Nanobody variants against tbc-8

The target is the Rab GTPase-activating protein tbc-8 from Caenorhabditis elegans.

Target sequence: INTKEVRRMAWPYLLGLFEWNESPESRLEQFTSQYWQDIEEWRVLEAEVRRRDEEAFRAARARKAASPVREESCDVFEDPNEPTCSQHYDRENLITLFRANLHRIDKDVERCDRNLMFFSNKDNLESLRRVMYTYVRRNLEEGYTQGMCDLLAPLLVTFEDEALTLECFSLLMLRQRGKFPQRPGMSKCLLNLRSLIQVVDPQIYALISDIDYAQALSFAFRWFLLDFKRELSYECTYKVWEVIWAAQ

Starting nanobody, numbered sequentially rather than by an antibody scheme: EVQLVESGGRLVRTGGSLRLSCAASGGIFDWHAMGWFRQAPGKEREVVAAITYSGYHTEYADSVKGRFTISRDNAKNTVYLQMNSLKPEDTAVYYCARDESHGEEFYTPSAYDFWGQGTQVTVSS

Backbone model:
Amino acid sequence: INTKEVRRMAWPYLLGLFEWNESPESRLEQFTSQYWQDIEEWRVLEAEVRRRDEEAFRAARARKAASPVREESCDVFEDPNEPTCSQHYDRENLITLFRANLHRIDKDVERCDRNLMFFSNKDNLESLRRVMYTYVRRNLEEGYTQGMCDLLAPLLVTFEDEALTLECFSLLMLRQRGKFPQRPGMSKCLLNLRSLIQVVDPQIYALISDIDYAQALSFAFRWFLLDFKRELSYECTYKVWEVIWAAQ
Amino acid sequence: EVQLVESGGRLVRTGGSLRLSCAASGGIFDWHAMGWFRQAPGKEREVVAAITYSGYHTEYADSVKGRFTISRDNAKNTVYLQMNSLKPEDTAVYYCARDESHGEEFYTPSAYDFWGQGTQVTVSS
Repeated sequence: INTKEVRRMAWPYLLGLFEWNESPESRLEQFTSQYWQDIEEWRVLEAEVRRRDEEAFRAARARKAASPVREESCDVFEDPNEPTCSQHYDRENLITLFRANLHRIDKDVERCDRNLMFFSNKDNLESLRRVMYTYVRRNLEEGYTQGMCDLLAPLLVTFEDEALTLECFSLLMLRQRGKFPQRPGMSKCLLNLRSLIQVVDPQIYALISDIDYAQALSFAFRWFLLDFKRELSYECTYKVWEVIWAAQ
Repeated sequence: EVQLVESGGRLVRTGGSLRLSCAASGGIFDWHAMGWFRQAPGKEREVVAAITYSGYHTEYADSVKGRFTISRDNAKNTVYLQMNSLKPEDTAVYYCARDESHGEEFYTPSAYDFWGQGTQVTVSS
């Protein structure tokens, strides 16, 4: 059994997706079914986004040829500070919002973790993109924030299952935003984590010794992203995450 | 890192034909529109032709319409510029570039995030 297979089995329980006494098989099937239903739903929107990208290409020539153009196309109806009803987006506004998010996702996905052999395969980048699209469609109020794919990528590499990855990522994002109740024992868990890091990698220990709990979680993940020099650095980051997750 | 490598530029006679190629690596080629630009001595870089990520739509500068054809082969990560009926005013360094504007500003050089090194095309009388 390699470390990746152990993580594949354990991480959903550590993240709180499954209870320790739970049989996951039926829930895994539910996650997969729901994931593909979500994809079918937003594929209609994606097709419209791509059609609009093609139309923008043709329209851009007309705009440049007619310069100076008097159409400052800032439409008051598209005020970003007036949130639409979350249940009933105007379709034009929905397409515009989704298009902006997809463009941001595509840019980050293309740059994400290109050092890893896993992402040298275009099919795996497409998987990352699909999972991120699905997450953002579920969470359109939040939208895409730069760096989300860097948090999603390690989960996809570990699970190699898009639906499971999405569900675990959703829980991870809730923890990062502080929406999960924190346990009183988190201080002790983080102190134990610091002691472990000191033994395993003193350079990392020096970097994180002054960081509070929320910073420690963000730092461990950002350190993973900033130090791609050795595979051992990734392993240390995964071990840090496992300790943090276990404290729940 | 994204890299774009142009090839095929050379000396040709007026009325001749030439095909330029641009091989892309290091990115996801079929996620991006592509453009060909040119720069003659003492002039600013100008768009020659552009093509959407799917290859379904193409656009051309008025000066080359009907003579030049842009195409792409997404399986080979390559964009092409077929240049026919060449004129001396087509003499320039030709650049391949990758669009970052999702087509909205494809005529503007600042809308492109990666550029090739250029290939010289010289059309003699």

All structures and outcomes here come from computation, and none has been measured in an experiment.

1. Swapping Gly103 to Glu in the binder's CDR3 is predicted to leave a far weaker binder. The glycine lightly brushes the target's Ala56, Phe57 and Ala60, and with glutamate in its place the model finds no reliable way to dock the nanobody. A plausible reason is that a carboxylate beside this nonpolar patch would shed water without gaining a partner for its charge. The starting design remains the parent sequence, the one on which the next mutant is built.

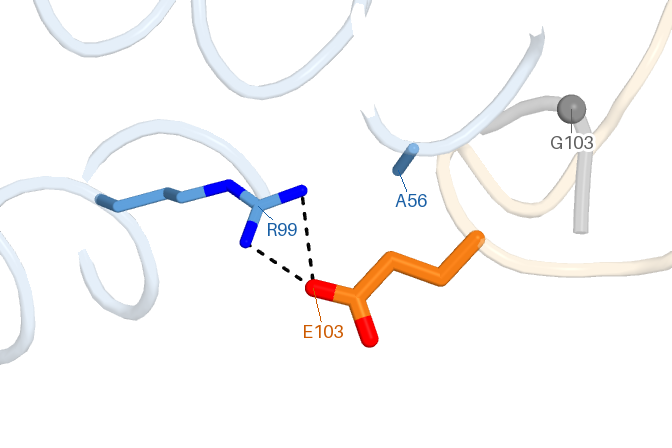
Gly103 to Glu, with the parent binder laid onto the mutant's pose, the old side chain in gray, the new one in orange and target residues Ala56 and Arg99 in blue. The close-ups each come from a single predicted structure, whose polar contacts are dashed; a bond that most other predictions lack is treated as absent in the text.

2. Our model suggests that Tyr53 to Trp and Glu59 to Trp, made together in CDR2, enhance recognition of the target. The binder's Tyr53 only grazes target Arg50 and Glu54, whereas Trp53 rests against both and hydrogen bonds to Glu54 and the backbone of Arg50. At binder position 59, tryptophan gives up the salt bridge to target Arg61, but still lies against Phe57 and Arg61 and also reaches Lys64. Elsewhere, the binder's Trp31 loses contact with target Arg129. Broad rings probably suit the long arginine and lysine side chains here, though neither edit can be credited alone. Both enter the parent sequence.

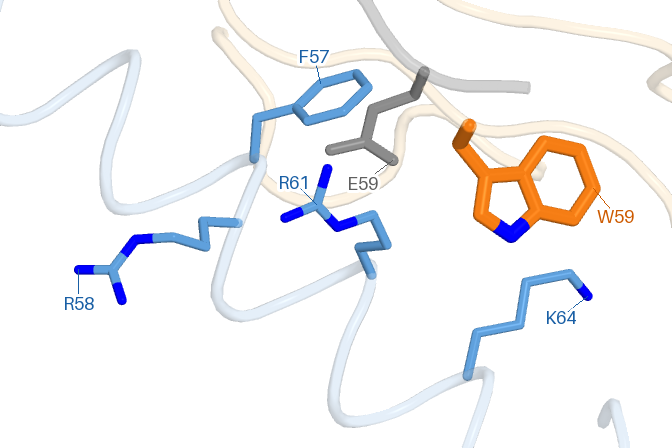
Glu59 to Trp, shown with target residues Phe57, Arg58, Arg61 and Lys64.

3. When you put Trp53 to Leu into the binder, predicted affinity for the target falls sharply, and no convincing complex forms. Leucine is hydrophobic too, but it lacks the flat face that tryptophan sets against target Arg50 and Glu54, and its side chain cannot donate a hydrogen bond. Since the earlier tyrosine also supports a modelled complex, this CDR2 position seems to prefer an aromatic ring with a polar group. Trp53 stays.

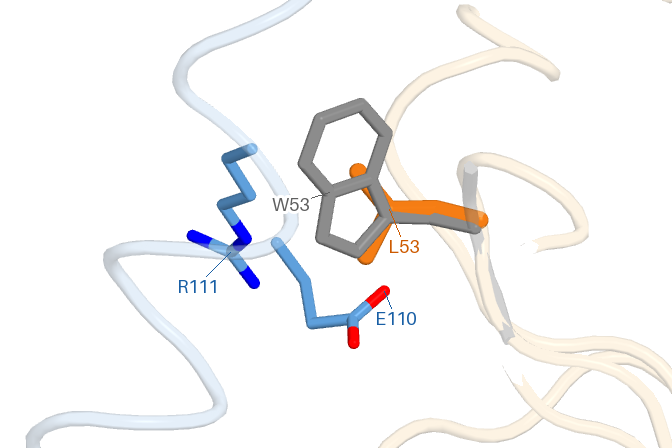
Trp53 to Leu, with the parent binder overlaid on the mutant's pose and target Glu110 and Arg111 drawn.

4. As for Gly27 to Tyr in CDR1 with His102 to Asp in CDR3, the binder is expected to end up binding far worse. In the parent, Gly27 just skims target Glu110, while His102 sits against target Asp53 and His103 and hydrogen bonds to the latter. The mutant cannot be placed with confidence. The new aspartate may be repelled by the target's Asp53, or the tyrosine may crowd a loop that needs glycine's flexibility, and the paired result cannot separate these ideas. Neither edit is kept.

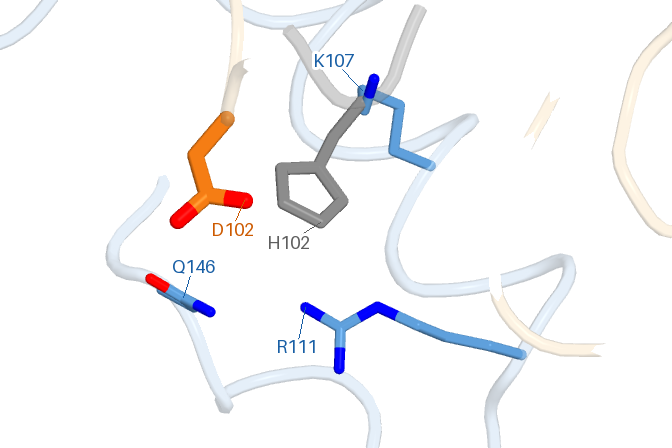
His102 to Asp, with the parent binder superimposed on the mutant's pose, alongside target Lys107, Arg111 and Gln146.

5. Swapping in Thr52 to Leu in CDR2 and Gly103 to Phe in CDR3 leaves a slightly weaker binder in the prediction. Leu52 still touches target Glu54 and Phe57 but cannot make threonine's hydrogen bond to Glu54. Its binder neighbors loosen too: Trp53 loses hydrogen bonds to target Arg50 and Glu54, and Ser54 loses its backbone bond to Glu54. Meanwhile, Phe103 settles against target Asp53 and Phe57, and CDR1 picks up contacts with target Arg50, Arg114 and Lys122. These gains may partly offset the lost bonds. A large ring evidently fits at binder position 103 in this mutant, which suggests that glutamate's trouble there is charge more than size. The parent sequence is unchanged.

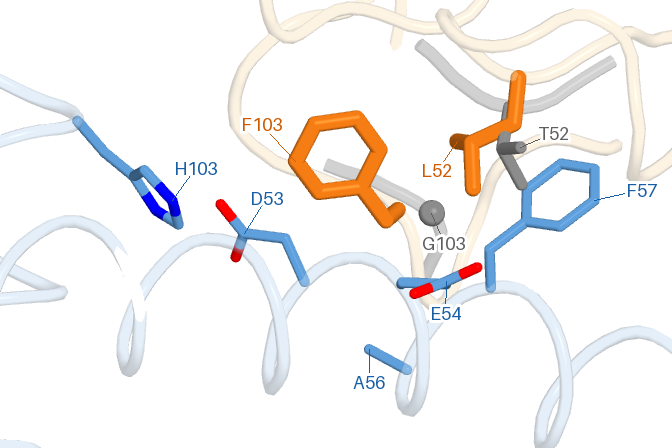
Gly103 to Phe and Thr52 to Leu, shown with target Asp53, Glu54, Ala56, Phe57 and His103.

6. Our model suggests that Arg98 to Gln, near the start of CDR3, severely hinders recognition of the target. The binder's arginine forms a salt bridge with target Glu110, and the glutamine mutant has no dependable bound arrangement. Glutamine is polar but shorter and uncharged, so it probably cannot replace the arginine's guanidinium group against that carboxylate. Arg98 is retained.

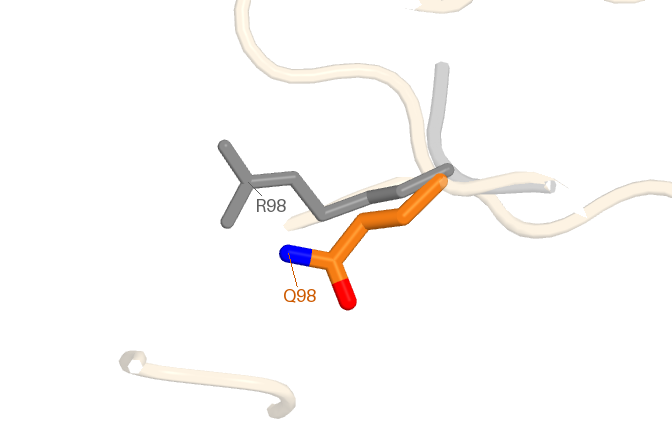
Arg98 to Gln, with the parent binder laid onto the mutant's pose and no target residue near enough to draw.

7. When you put Ala50 to Thr and Trp59 to Glu into the binder's CDR2, computed affinity drops steeply. In the parent, both residues lean on target Phe57, and Trp59 also covers target Arg61 and Lys64. The model finds no trustworthy fit for the mutant. Glu59 is compatible with a complex in the starting design, so one suspicion is that the branched threonine is too bulky beside Phe57. However, that edit is not tested alone, and losing the tryptophan may contribute. Both edits are dropped.

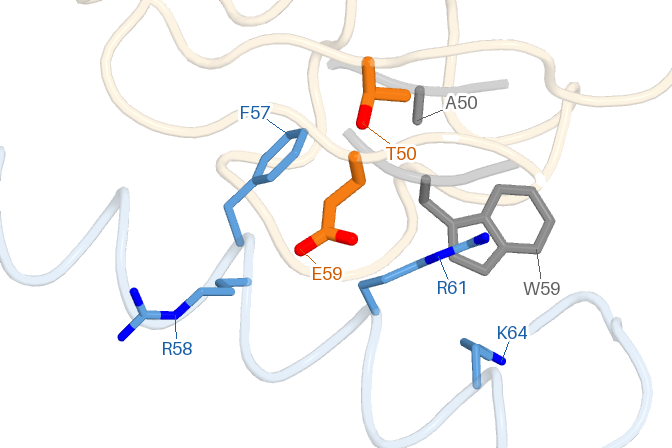
Trp59 to Glu and Ala50 to Thr, shown with target Phe57, Arg58, Arg61 and Lys64.

8. As for Thr52 to Ser in CDR2 with Phe114 to Tyr in CDR3, the binder ends up binding better in the model. Ser52 keeps the hydrogen bond to target Glu54 and the contact with Phe57, although it no longer presses against Glu54. The target's Phe57 also gains the binder's Ala33 as a partner and loses Trp59. Tyr114 makes a glancing contact with target Glu110, where phenylalanine has no steady contact at all. Taken with the leucine mutant, this hints that position 52 suits a small side chain with a hydroxyl, but these modest shifts do not clearly explain the gain or assign it to either edit. Both join the parent sequence.

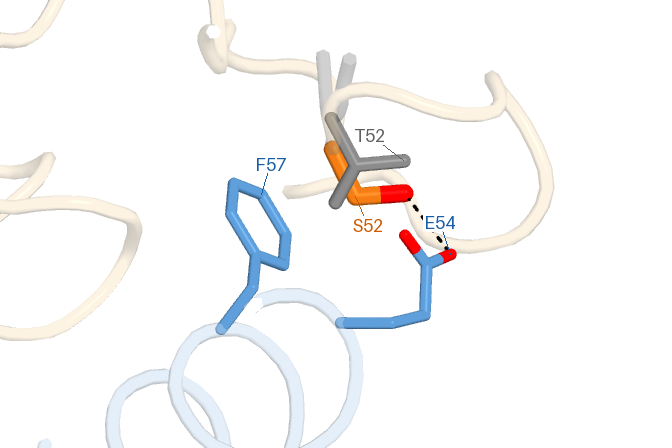
Thr52 to Ser, shown with target Glu54 and Phe57.

9. Swapping Ser54 to Ala in CDR2 is predicted to give a much weaker binder. The serine engages target Glu54 through both side-chain and backbone hydrogen bonds, and the alanine mutant fails to dock convincingly. Because the edit removes only a hydroxyl, that group is likely an important part of the polar network around the target's glutamate. Ser54 stays.

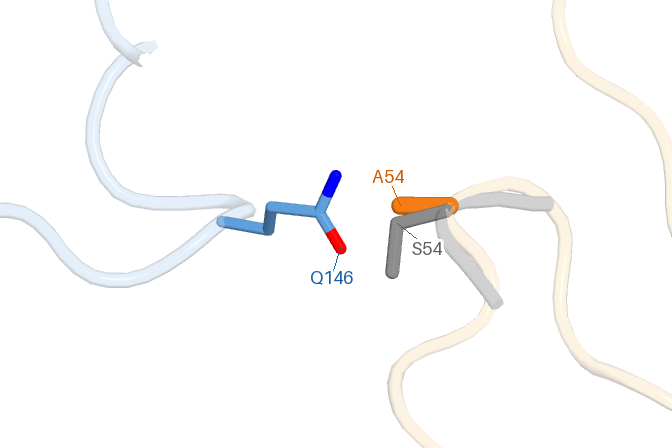
Ser54 to Ala, with the parent binder overlaid on the mutant's pose and target Gln146 drawn.

10. Our model suggests that Thr58 to Glu, also in CDR2, greatly hinders recognition of the target. The binder's Thr58 makes a backbone hydrogen bond to target Arg61. Glutamate could in principle keep that bond, and an acid near an arginine looks attractive, yet no reliable complex emerges. The contacts do not explain this result, although the branched threonine may help hold its strand in shape. The edit is not carried forward.

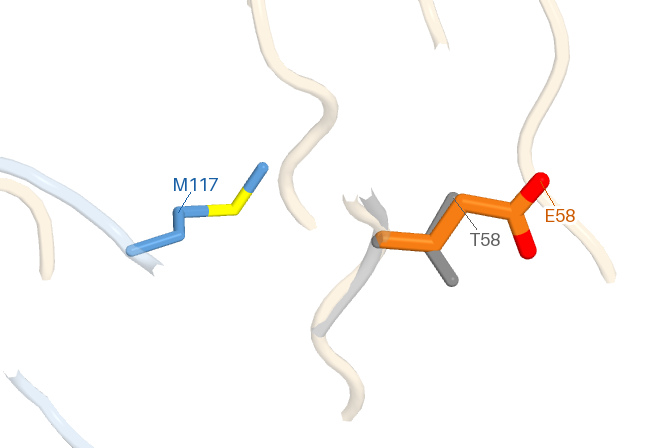
Thr58 to Glu, with the parent binder superimposed on the mutant's pose and target Met117 drawn.

11. When you put Glu104 to Trp into CDR3, expected affinity for the target falls a long way. The binder's glutamate lies against target Ala56, makes a backbone hydrogen bond to Arg63 and forms a salt bridge with Arg99. With tryptophan there, the nanobody's placement becomes uncertain. The ring cannot supply the negative charge and may be too large for the space, so a site flanked by arginines does not necessarily welcome an aromatic residue. The parent sequence keeps Glu104.

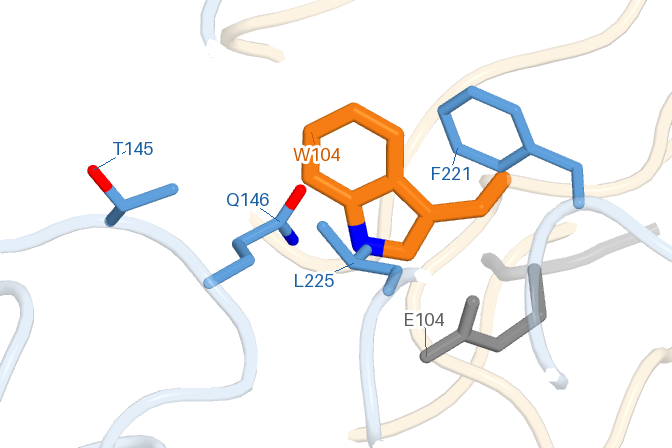
Glu104 to Trp, with the parent binder laid onto the mutant's pose, alongside target Thr145, Gln146, Phe221 and Leu225.

12. As for Arg98 to Lys, the binder is predicted to end up binding far worse. Lysine preserves the positive charge that pairs with target Glu110, but like glutamine it yields no credible complex. Charge alone therefore seems insufficient. The salt bridge may depend on arginine's longer reach and on its flat guanidinium group, whose shape matches a carboxylate well. Arg98 again stays.

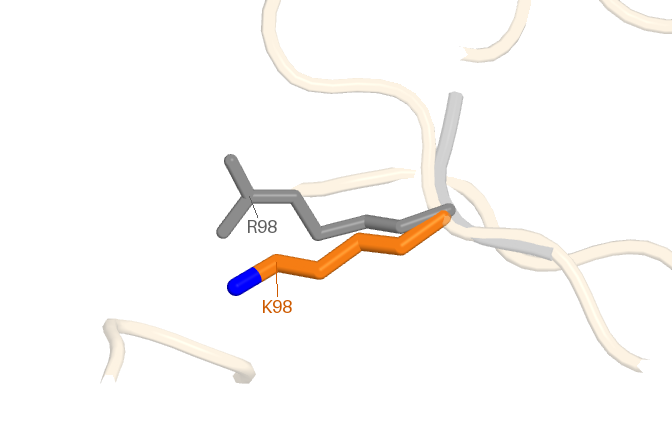
Arg98 to Lys, with the parent binder overlaid on the mutant's pose and no target residue close enough to show.

13. Swapping in Ile28 to Arg in CDR1 and His57 to Tyr in CDR2 is predicted to leave a stronger binder. Ile28 touches target Asp106 and Glu110, with a backbone hydrogen bond to the latter. Arg28 trades these contacts for a salt bridge with target Asp106 and a hydrogen bond to Tyr133, and it lies against target Arg129 despite their like charges. Tyr57 keeps histidine's contacts with target Phe57, Arg58 and Arg61 and extends to Glu54. In addition, the binder's Asp30 gains a salt bridge and a backbone hydrogen bond with target Arg50, and its Trp31 meets target Glu46. Better charge pairing and wider ring contact may both help, though their shares are unknown. Both edits pass into the parent sequence.

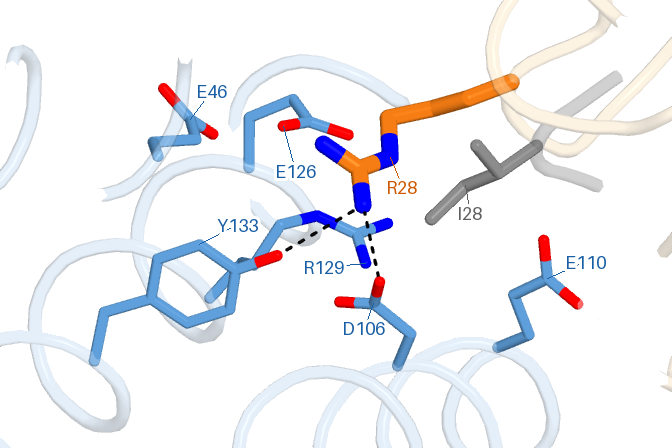
Ile28 to Arg, shown with target Glu46, Asp106, Glu110, Glu126, Arg129 and Tyr133.

14. Our model suggests that Ser54 to Asn strongly hinders recognition of the target. Asparagine can form hydrogen bonds, but the mutant gives no settled complex in which to replace the serine's bonds to target Glu54. As alanine also fares badly, this binder position probably needs a hydroxyl held close to the backbone, and the longer amide may overshoot. The edit is discarded.

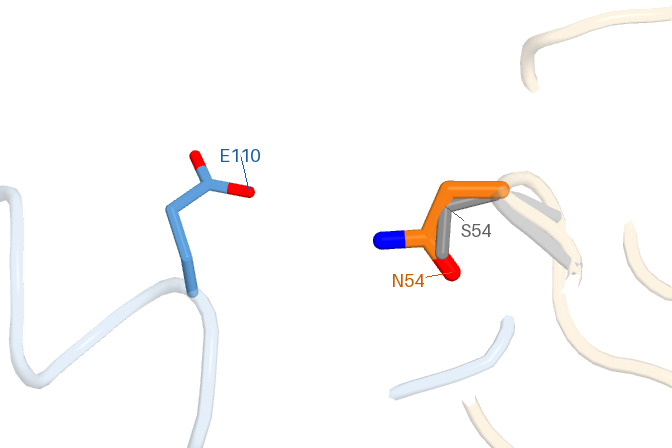
Ser54 to Asn, with the parent binder superimposed on the mutant's pose and target Glu110 drawn.

The best design overall is mutant 13, which ranks far above the start and has a confidently predicted interface. It carries Ile28 to Arg, Thr52 to Ser, Tyr53 to Trp, His57 to Tyr, Glu59 to Trp and Phe114 to Tyr.

Final sequence: EVQLVESGGRLVRTGGSLRLSCAASGGRFDWHAMGWFRQAPGKEREVVAAISWSGYYTWYADSVKGRFTISRDNAKNTVYLQMNSLKPEDTAVYYCARDESHGEEFYTPSAYDYWGQGTQVTVSS

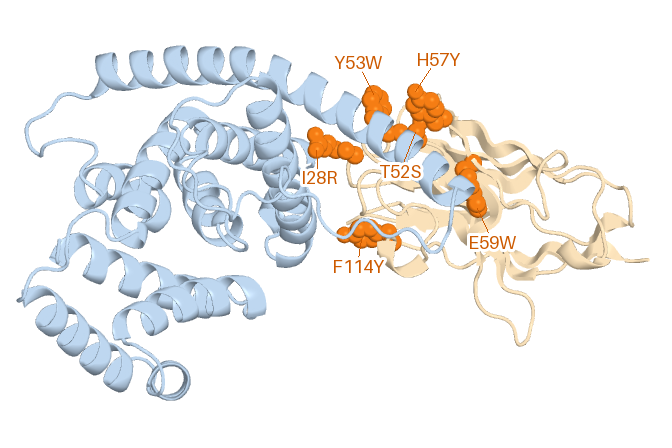
The whole final complex, with the target in pale blue, the binder in pale orange and the side chains that differ from the start as orange spheres.

Along the target's helical stretch from Arg50 to Lys64, the predictions favor a mix of aromatic rings and small side chains. The binder's Trp53, Tyr57, Trp59, Phe106 and Tyr107 cover this surface, Ala33 and Ala50 sit against target Phe57, and Ser52 and Ser54 offer compact hydroxyls to target Glu54. The retained edits all arrive in pairs, so their individual benefits are inferred.

Around that core, the predictions favor matched charges: binder Arg98 with target Glu110, binder Glu104 with target Arg99, binder Arg28 with target Asp106, and binder Asp30 with target Arg50. They argue against replacing the binder's Arg98 or Ser54 even with similar residues, against leucine at 53 or tryptophan at 104, and against glutamate at 58 or 103. With less certainty, because the evidence comes from paired edits, they also favor keeping the binder's Gly27, Ala50 and His102 and a hydroxyl at position 52.